# Nanobody design against a DUF4280 domain-containing protein

Target, a DUF4280 domain-containing protein from Negativicutes: MSKEYMTAMAMIKCSGATAPVPIPIQCPISHGVISCKTHLPLLNANDHIPLTNIMAFGTCKLIPPTPAGPAPCVPAIIMAWKSCDMHYFVGGAPALTKDSFLTCTFGGTIKFQ

Starting nanobody, numbered sequentially along the chain: EVQLQASGGGLVQAGGSLRLSCAASGRTFRTVIMAWFRQAPGKEREFVTAIGWRPDQTSYTDSVKGRFTISRDNAKNTVYLEMNSLKPEDTAVYYCATVLAGRGVSVEDPSQWGYWGQGTQVTVSS

The two are predicted to dock like this:
Amino acid sequence: MSKEYMTAMAMIKCSGATAPVPIPIQCPISHGVISCKTHLPLLNANDHIPLTNIMAFGTCKLIPPTPAGPAPCVPAIIMAWKSCDMHYFVGGAPALTKDSFLTCTFGGTIKFQ
Amino acid sequence: EVQLQASGGGLVQAGGSLRLSCAASGRTFRTVIMAWFRQAPGKEREFVTAIGWRPDQTSYTDSVKGRFTISRDNAKNTVYLEMNSLKPEDTAVYYCATVLAGRGVSVEDPSQWGYWGQGTQVTVSS
Repeated sequence: MSKEYMTAMAMIKCSGATAPVPIPIQCPISHGVISCKTHLPLLNANDHIPLTNIMAFGTCKLIPPTPAGPAPCVPAIIMAWKSCDMHYFVGGAPALTKDSFLTCTFGGTIKFQ
Repeated sequence: EVQLQASGGGLVQAGGSLRLSCAASGRTFRTVIMAWFRQAPGKEREFVTAIGWRPDQTSYTDSVKGRFTISRDNAKNTVYLEMNSLKPEDTAVYYCATVLAGRGVSVEDPSQWGYWGQGTQVTVSS
């Protein structure tokens, strides 16, 4: 049974974001596998780098607020994606599926929409 | 061009343990994923395990989960397979493999692996 593999520009959301607005995941340097459907690069478990793959989700309710309001999101992700397809490797690491997720060090969970 | 040398096979009684090594040489900077396959007499070559660059990026066939552990030493360009609780059905020639420089790899398909070692015999007696 084939799985749907996630590509660059797929929408992701963080459970810690104050507004529920998803953002597109980035893959500026392709691993060499391109989706026939979207023409965008497939992702792998290593695509968790702040400000390269994962951009800020606006403001965060898990970081202590400032006097000016909710703290800005600072993506703090040091662990690789979990729940990847261990039977299909892209660029030397397992491919991401719709069930794949990350955990931010502030406690937020990042998932595909 | 990559050369792979598998070693560490031998004869062992059921329930015993072995550790296989696969040393890569040549232009190894292009090999980021390594795998072990095995072939018993009269059977097709079958996938055993694979490892990516990170030590937790591993895949195992179901029959070896919990008994076999793949690891790698990137400084030595060497991959290890620790085999515990060996069974007679584990008897096979074990091959290590890496990709050609391919983009996507379905790990269980031997045709997607371009460089192969000569293999090392593992024999498990009952």

All structures and binding effects here were computed, and none has been tested in an experiment.

## CDR3 and CDR2 around the target's Phe89 strand

The first design changed Gly104 to Leu in CDR3 and was a poorer predicted binder than its parent, the starting nanobody. Glycine had only grazed target Val33, Tyr88 and Phe89. The leucine design could not be placed reliably, perhaps because the space was too small for it.

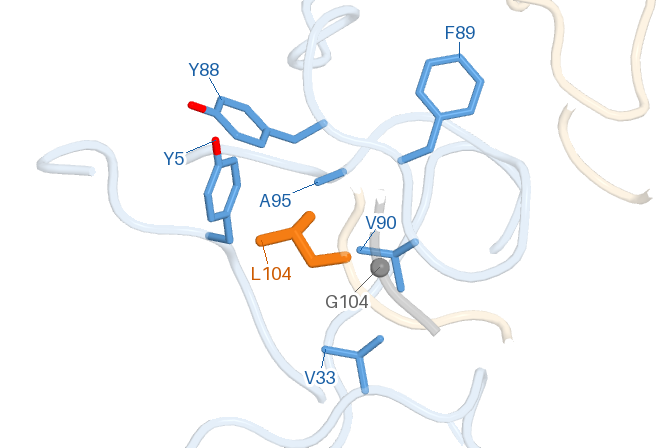
Gly104 to Leu near target Val33, Tyr88 and Phe89, with the old side chain gray, the new one orange and target residues blue. Dashes in these pictures mark polar contacts in a single prediction; the text counts only contacts that most of the models share.

Combining Gly104 to Ile with Val105 to Leu was predicted to diminish binding. The parent's Val105 had formed a backbone hydrogen bond with target Phe89. Larger side chains may have disturbed that pairing, but the model was too uncertain to implicate either change.

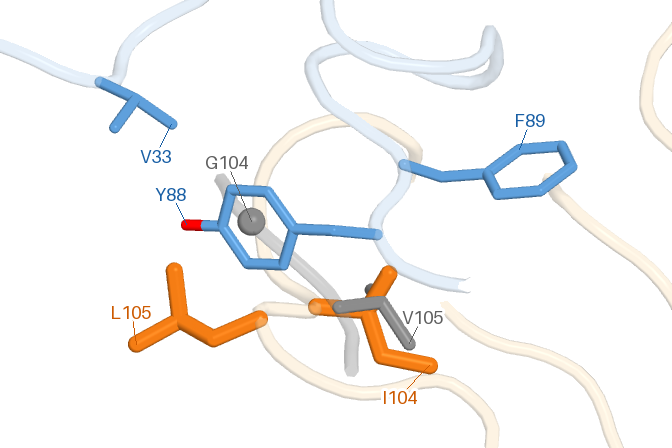
Gly104 to Ile and Val105 to Leu, overlaid on the parent's pose by target Val33, Tyr88 and Phe89.

With Val107 to Trp, the nanobody was expected to be a weaker binder. Valine had paired with the backbone of target His87 while resting against His87 and Phe89. No dependable pose emerged, and the indole ring may have been too bulky.

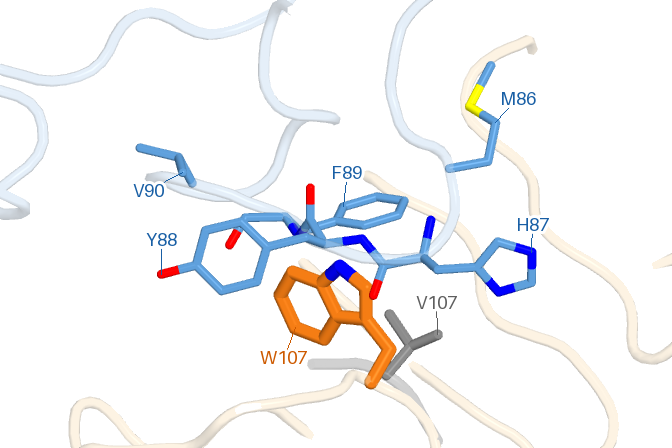
Val107 to Trp, overlaid on the parent's pose by target His87 and Phe89.

Asp56 to Pro, in CDR2, gave a poorer predicted binder. The aspartate had hardly reached target Met86, so its contacts did not explain the result. Proline might have distorted the loop, though the variant's placement was unresolved.

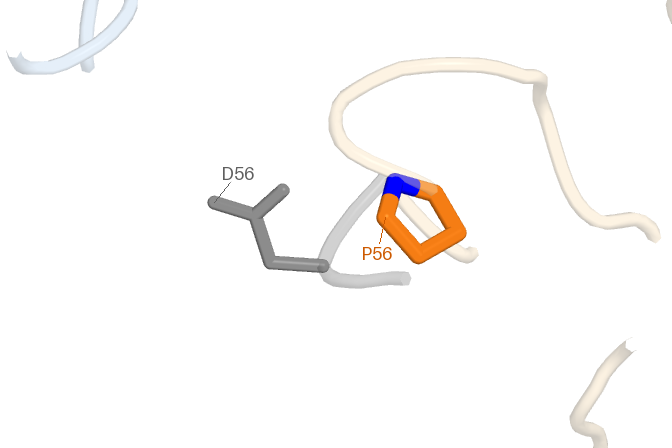
Asp56 to Pro, overlaid on the parent's pose, with no target residue close enough to draw.

A design carrying Arg103 to Lys and Val107 to Lys was expected to bind more weakly. The original residues had made backbone hydrogen bonds to target Gly91 and His87, respectively. A charge may have suited valine's packing site badly, but the pose was uncertain and neither change was tested alone.

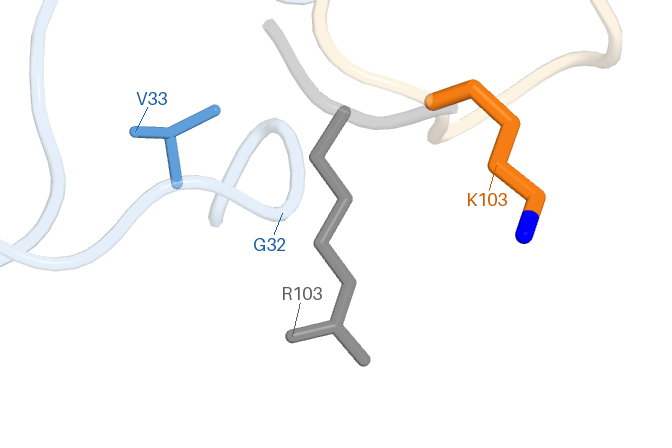
Arg103 to Lys, overlaid on the parent's pose near target Gly32 and Val33.

Together, Gly52 to Glu and Arg54 to Asn were predicted to diminish binding. Gly52 had skimmed target Phe89 and Gly92, while Arg54 had hydrogen-bonded to target Asn46 and His48 and lain against His48 and Ala80. With no trustworthy pose, crowding at 52 and lost reach at 54 both remained possible causes.

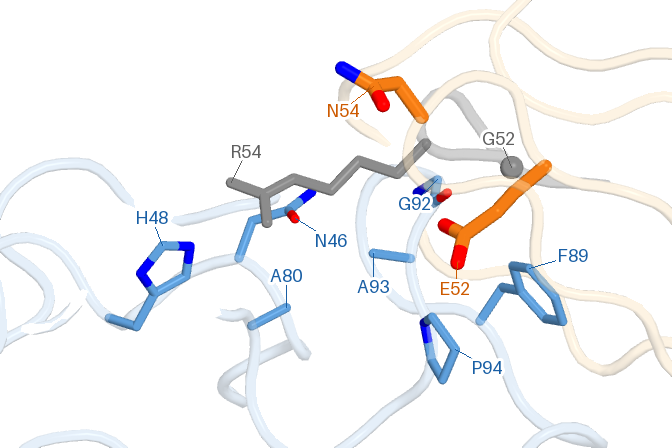
Gly52 to Glu and Arg54 to Asn near target Asn46, His48, Phe89 and Gly92.

Changing Glu108 to Tyr in CDR3 produced a poorer predicted binder. Glutamate had leaned on target His87 and hydrogen-bonded to it, a polar pairing that tyrosine may not have reproduced. This design also lacked a reliable pose, and the starting nanobody remained the parent.

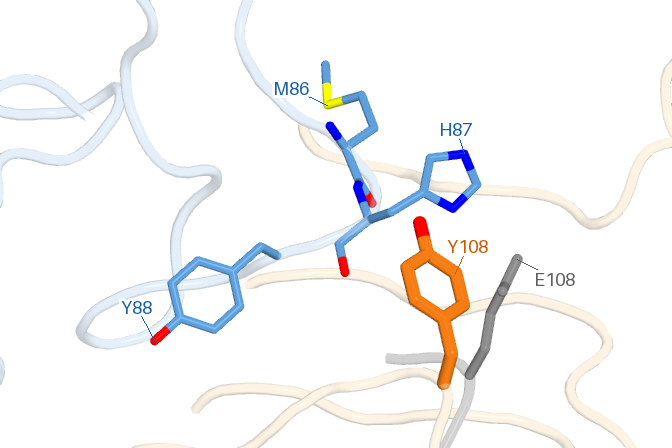
Glu108 to Tyr, overlaid on the parent's pose beside target His87.

## CDR3 beside target Tyr88

Ser106 to Arg was predicted to boost binding greatly. Serine had made only glancing contact with target His87 and Tyr88. Arginine lay against Tyr88, hydrogen-bonded to target Tyr5 and formed a salt bridge with target Asp85. Its long stem and charged tip apparently suited a site with an aromatic wall and an acid within reach. This design became the parent.

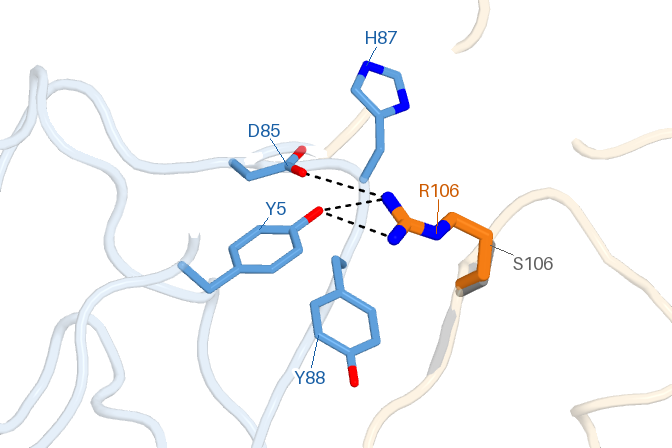
Ser106 to Arg among target Tyr5, Asp85, His87 and Tyr88.

Gly104 to Ala left predicted binding about the same. The added methyl group settled against target Val33 and Tyr88, which glycine had only brushed. It evidently fitted, but brought no clear benefit and was not kept at this stage.

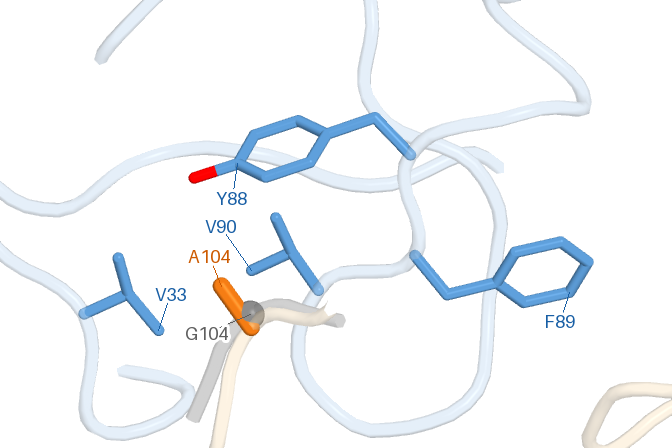
Gly104 to Ala beside target Val33, Tyr88, Phe89 and Val90.

The design with Gly104 to Phe and Arg106 to Trp was expected to be a much weaker binder. It gave up the charge that had paired with target Asp85 and put a ring where glycine had sat close to the target strand. Either could have mattered, and the complex could not be modeled with confidence.

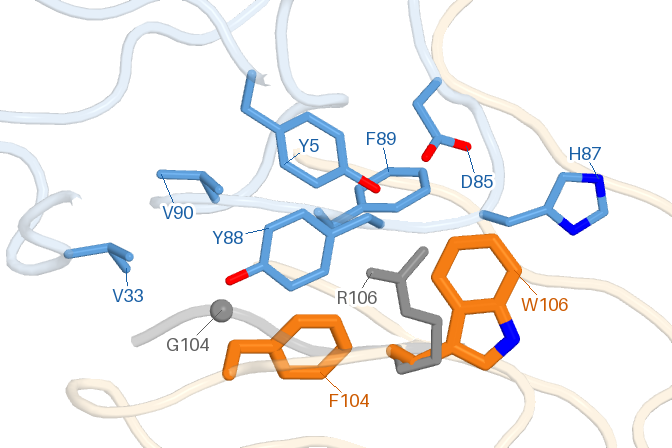
Gly104 to Phe and Arg106 to Trp, overlaid on the parent's pose near target Val33, Asp85 and Tyr88.

## Contacts from target Asn46 to Gly92

Trp53 to Arg, in CDR2, yielded a better predicted binder. Arginine retained tryptophan's backbone hydrogen bond with target Gly92, added a hydrogen bond to the backbone of target Gly91 and nestled against both glycines. The neighboring binder Arg54 also gained packing against target Asn46. Glycines leave their backbone accessible, which probably suited a flexible hydrogen-bond donor. The change was carried forward.

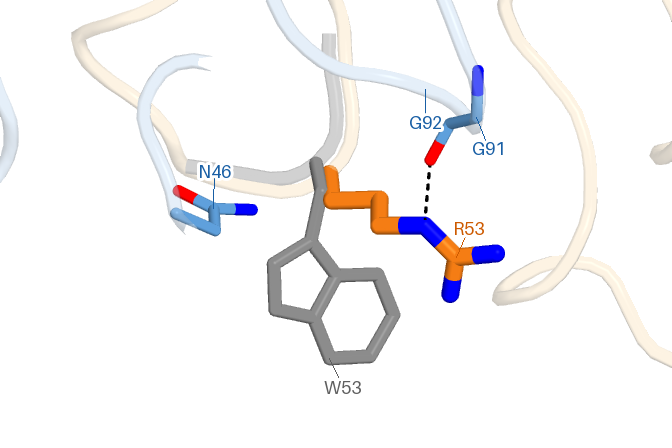
Trp53 to Arg next to target Asn46, Gly91 and Gly92.

Pairing Arg54 to Tyr with Val107 to Ser was predicted to diminish binding sharply. Tyrosine still touched target Asn46 but lost arginine's hydrogen bonds to Asn46 and His48. Serine preserved valine's contacts and added a hydrogen bond to the target His87 backbone. Elsewhere, binder Ala50 and Ser59 gained packing, while Arg53 lost its packing on target Gly92. The missing bonds at 54 were a plausible cause, although the changes were not separated here.

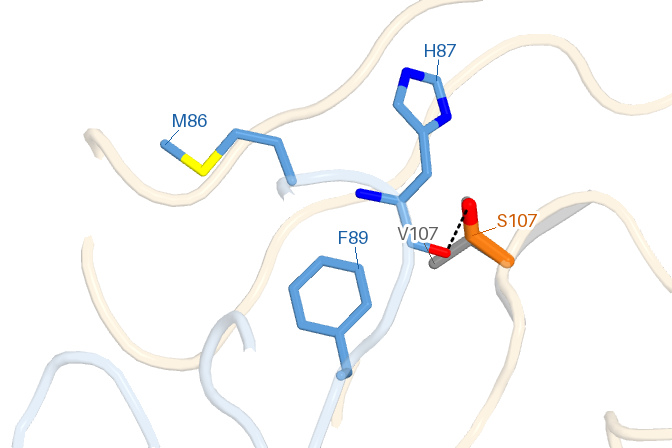
Val107 to Ser beside target Met86, His87 and Phe89.

With Ile33 to Ala in CDR1 and Gly104 to Ala, the design was expected to be a stronger binder. Binder Ala33 kept isoleucine's contact with target Phe89, and Ala104 fitted against target Val33, Tyr88 and Val90. Binder Val32 now met target Gly91 and Gly92, and Ser59 gained a hydrogen bond to target His87. Since Gly104 to Ala had been neutral in an earlier parent, the smaller residue at 33 may have allowed closer seating, but it was never tested alone. Both changes entered the parent.

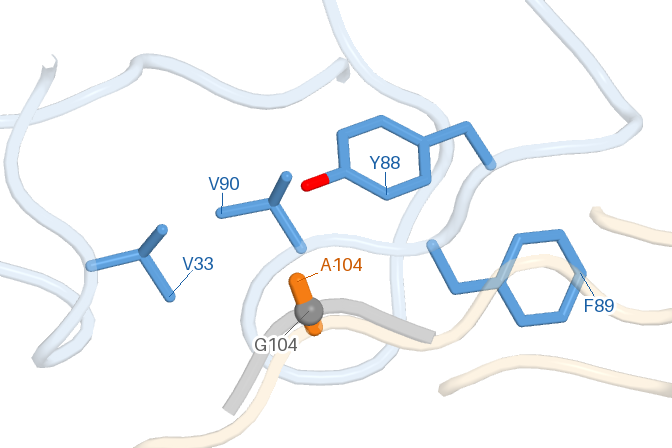
Gly104 to Ala against target Val33, Tyr88 and Val90.

Arg106 to Tyr made a poorer predicted binder. The ring maintained contact with target Tyr88, but the hydrogen bond to target Tyr5 and the salt bridge to Asp85 disappeared, as did binder Ser59's bond to target His87. Packing alone seemed unable to replace the charged tip.

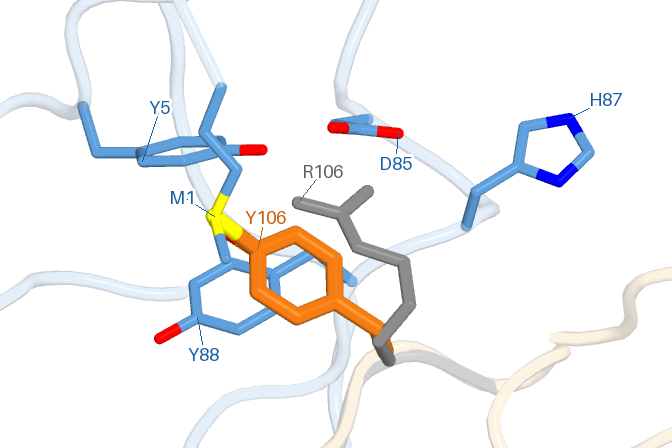
Arg106 to Tyr near target Tyr5, Asp85 and Tyr88.

Ala50 to Tyr plus Arg54 to Ser, both in CDR2, gave a far poorer predicted binder. Where alanine had scarcely met target Phe89, tyrosine packed against Met86 and Phe89 and hydrogen-bonded to the Met86 backbone. Serine, however, lost the bonds to target Asn46 and His48, and binder Arg53 lost its hydrogen bonds to target Gly91 and Gly92. Either change could have shifted the loop.

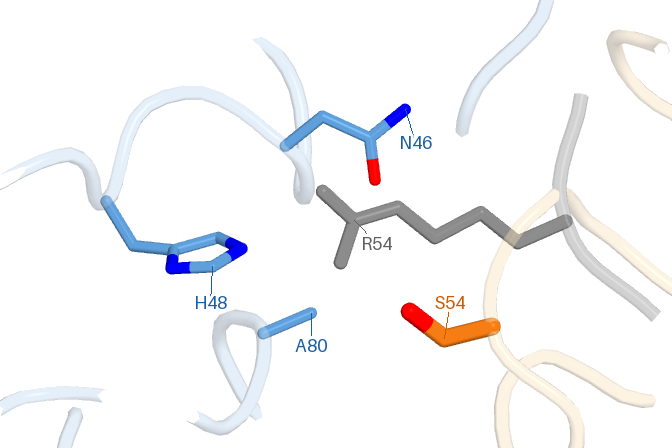
Arg54 to Ser near target Asn46, His48 and Ala80.

On its own, Arg54 to Tyr was predicted to diminish binding. Packing against target Asn46 survived, but the hydrogen bonds to Asn46 and His48 did not. This supported the inference that arginine's ability to bond with two partners mattered more than filling the space.

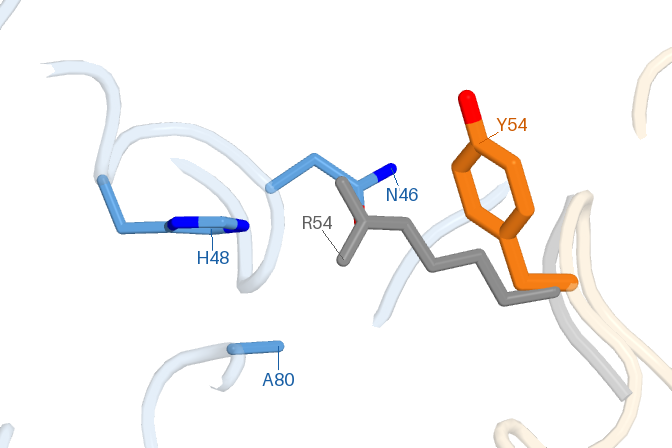
Arg54 to Tyr near target Asn46, His48 and Ala80.

## Around target Asp85, His87 and Phe89

The design with Arg106 to Ile was expected to be a weaker binder. Like tyrosine, isoleucine kept contact with target Tyr88 while forfeiting Tyr5 and Asp85, and binder Ser59 again lost its bond to target His87. Aliphatic and aromatic replacements thus both pointed to the value of arginine's polar interactions.

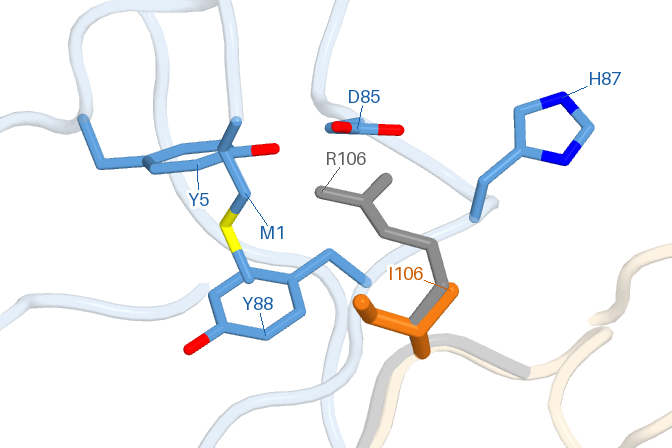
Arg106 to Ile near target Tyr5, Asp85 and Tyr88.

Changing the binder's Ala33 to Phe resulted in a poorer predicted binder. The ring touched target Gly92 as well as Phe89, but binder Val32 lost contact with target Gly91 and Gly92, and Ser59 lost its bond to target His87. These were the contacts gained when alanine arrived, suggesting that bulk here held the surfaces apart.

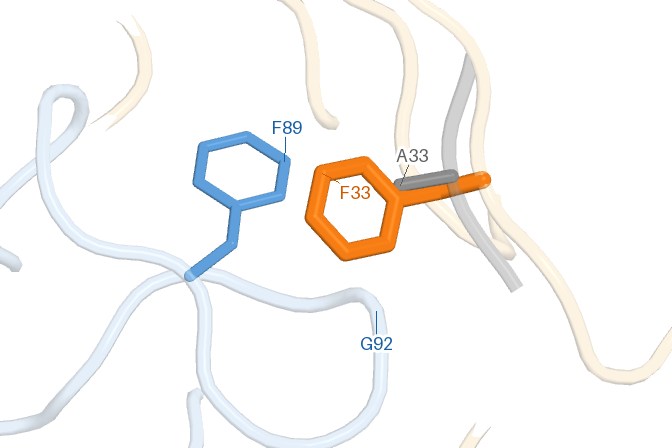
Ala33 to Phe beside target Phe89 and Gly92.

Glu108 to Leu was predicted to diminish binding. Leucine could not replace glutamate's hydrogen bond to target His87 and made little contact with it. Binder Arg106 also lost its salt bridge to target Asp85, so the glutamate may have helped organize this polar cluster.

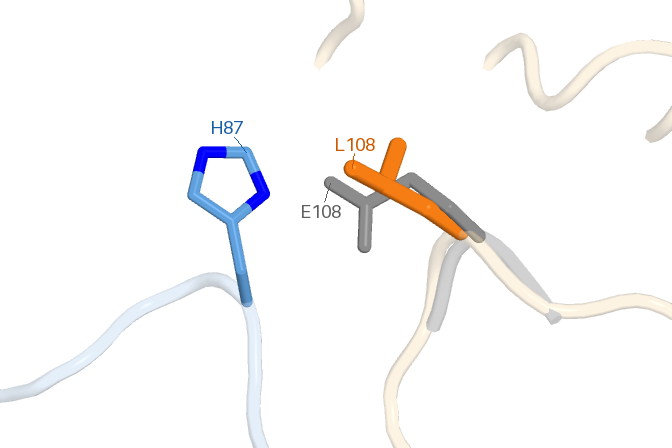
Glu108 to Leu beside target His87.

## What the predictions favor

The best design carried Ile33 to Ala, Trp53 to Arg, Gly104 to Ala and Ser106 to Arg. It was expected to be a far stronger binder than the starting nanobody, and its interface was modeled with confidence.

Final sequence: EVQLQASGGGLVQAGGSLRLSCAASGRTFRTVAMAWFRQAPGKEREFVTAIGRRPDQTSYTDSVKGRFTISRDNAKNTVYLEMNSLKPEDTAVYYCATVLAGRAVRVEDPSQWGYWGQGTQVTVSS

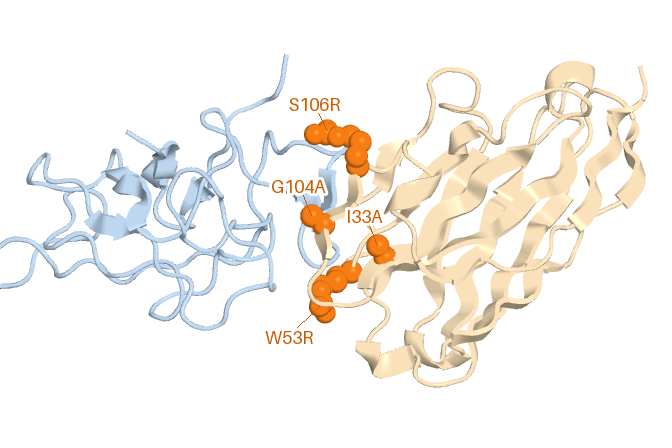
The final complex, with the target pale blue, the binder pale orange and the changed side chains as orange spheres.

The predictions favored a CDR3 whose Arg103, Val105 and Val107 paired through their backbones with target Gly91, Phe89 and His87. Around that core, they favored long, charged binder side chains: Arg106 for target Tyr5, Asp85 and Tyr88; Arg54 for target Asn46 and His48; Arg53 for the backbone at target Gly91 and Gly92; and Glu108 for target His87. Binder Gln57 and Ser59, which were never varied, added hydrogen bonds to target Asn46, Met86 and His87.

Close to the target strand, small side chains fared best, with alanine at binder position 33 and alanine or glycine at 104. The models argued against bulky residues at 33, 104 and 107, proline at 56, and uncharged replacements at 54, 106 and 108. Extra local contacts did not improve predicted binding when neighboring hydrogen bonds were lost along with them.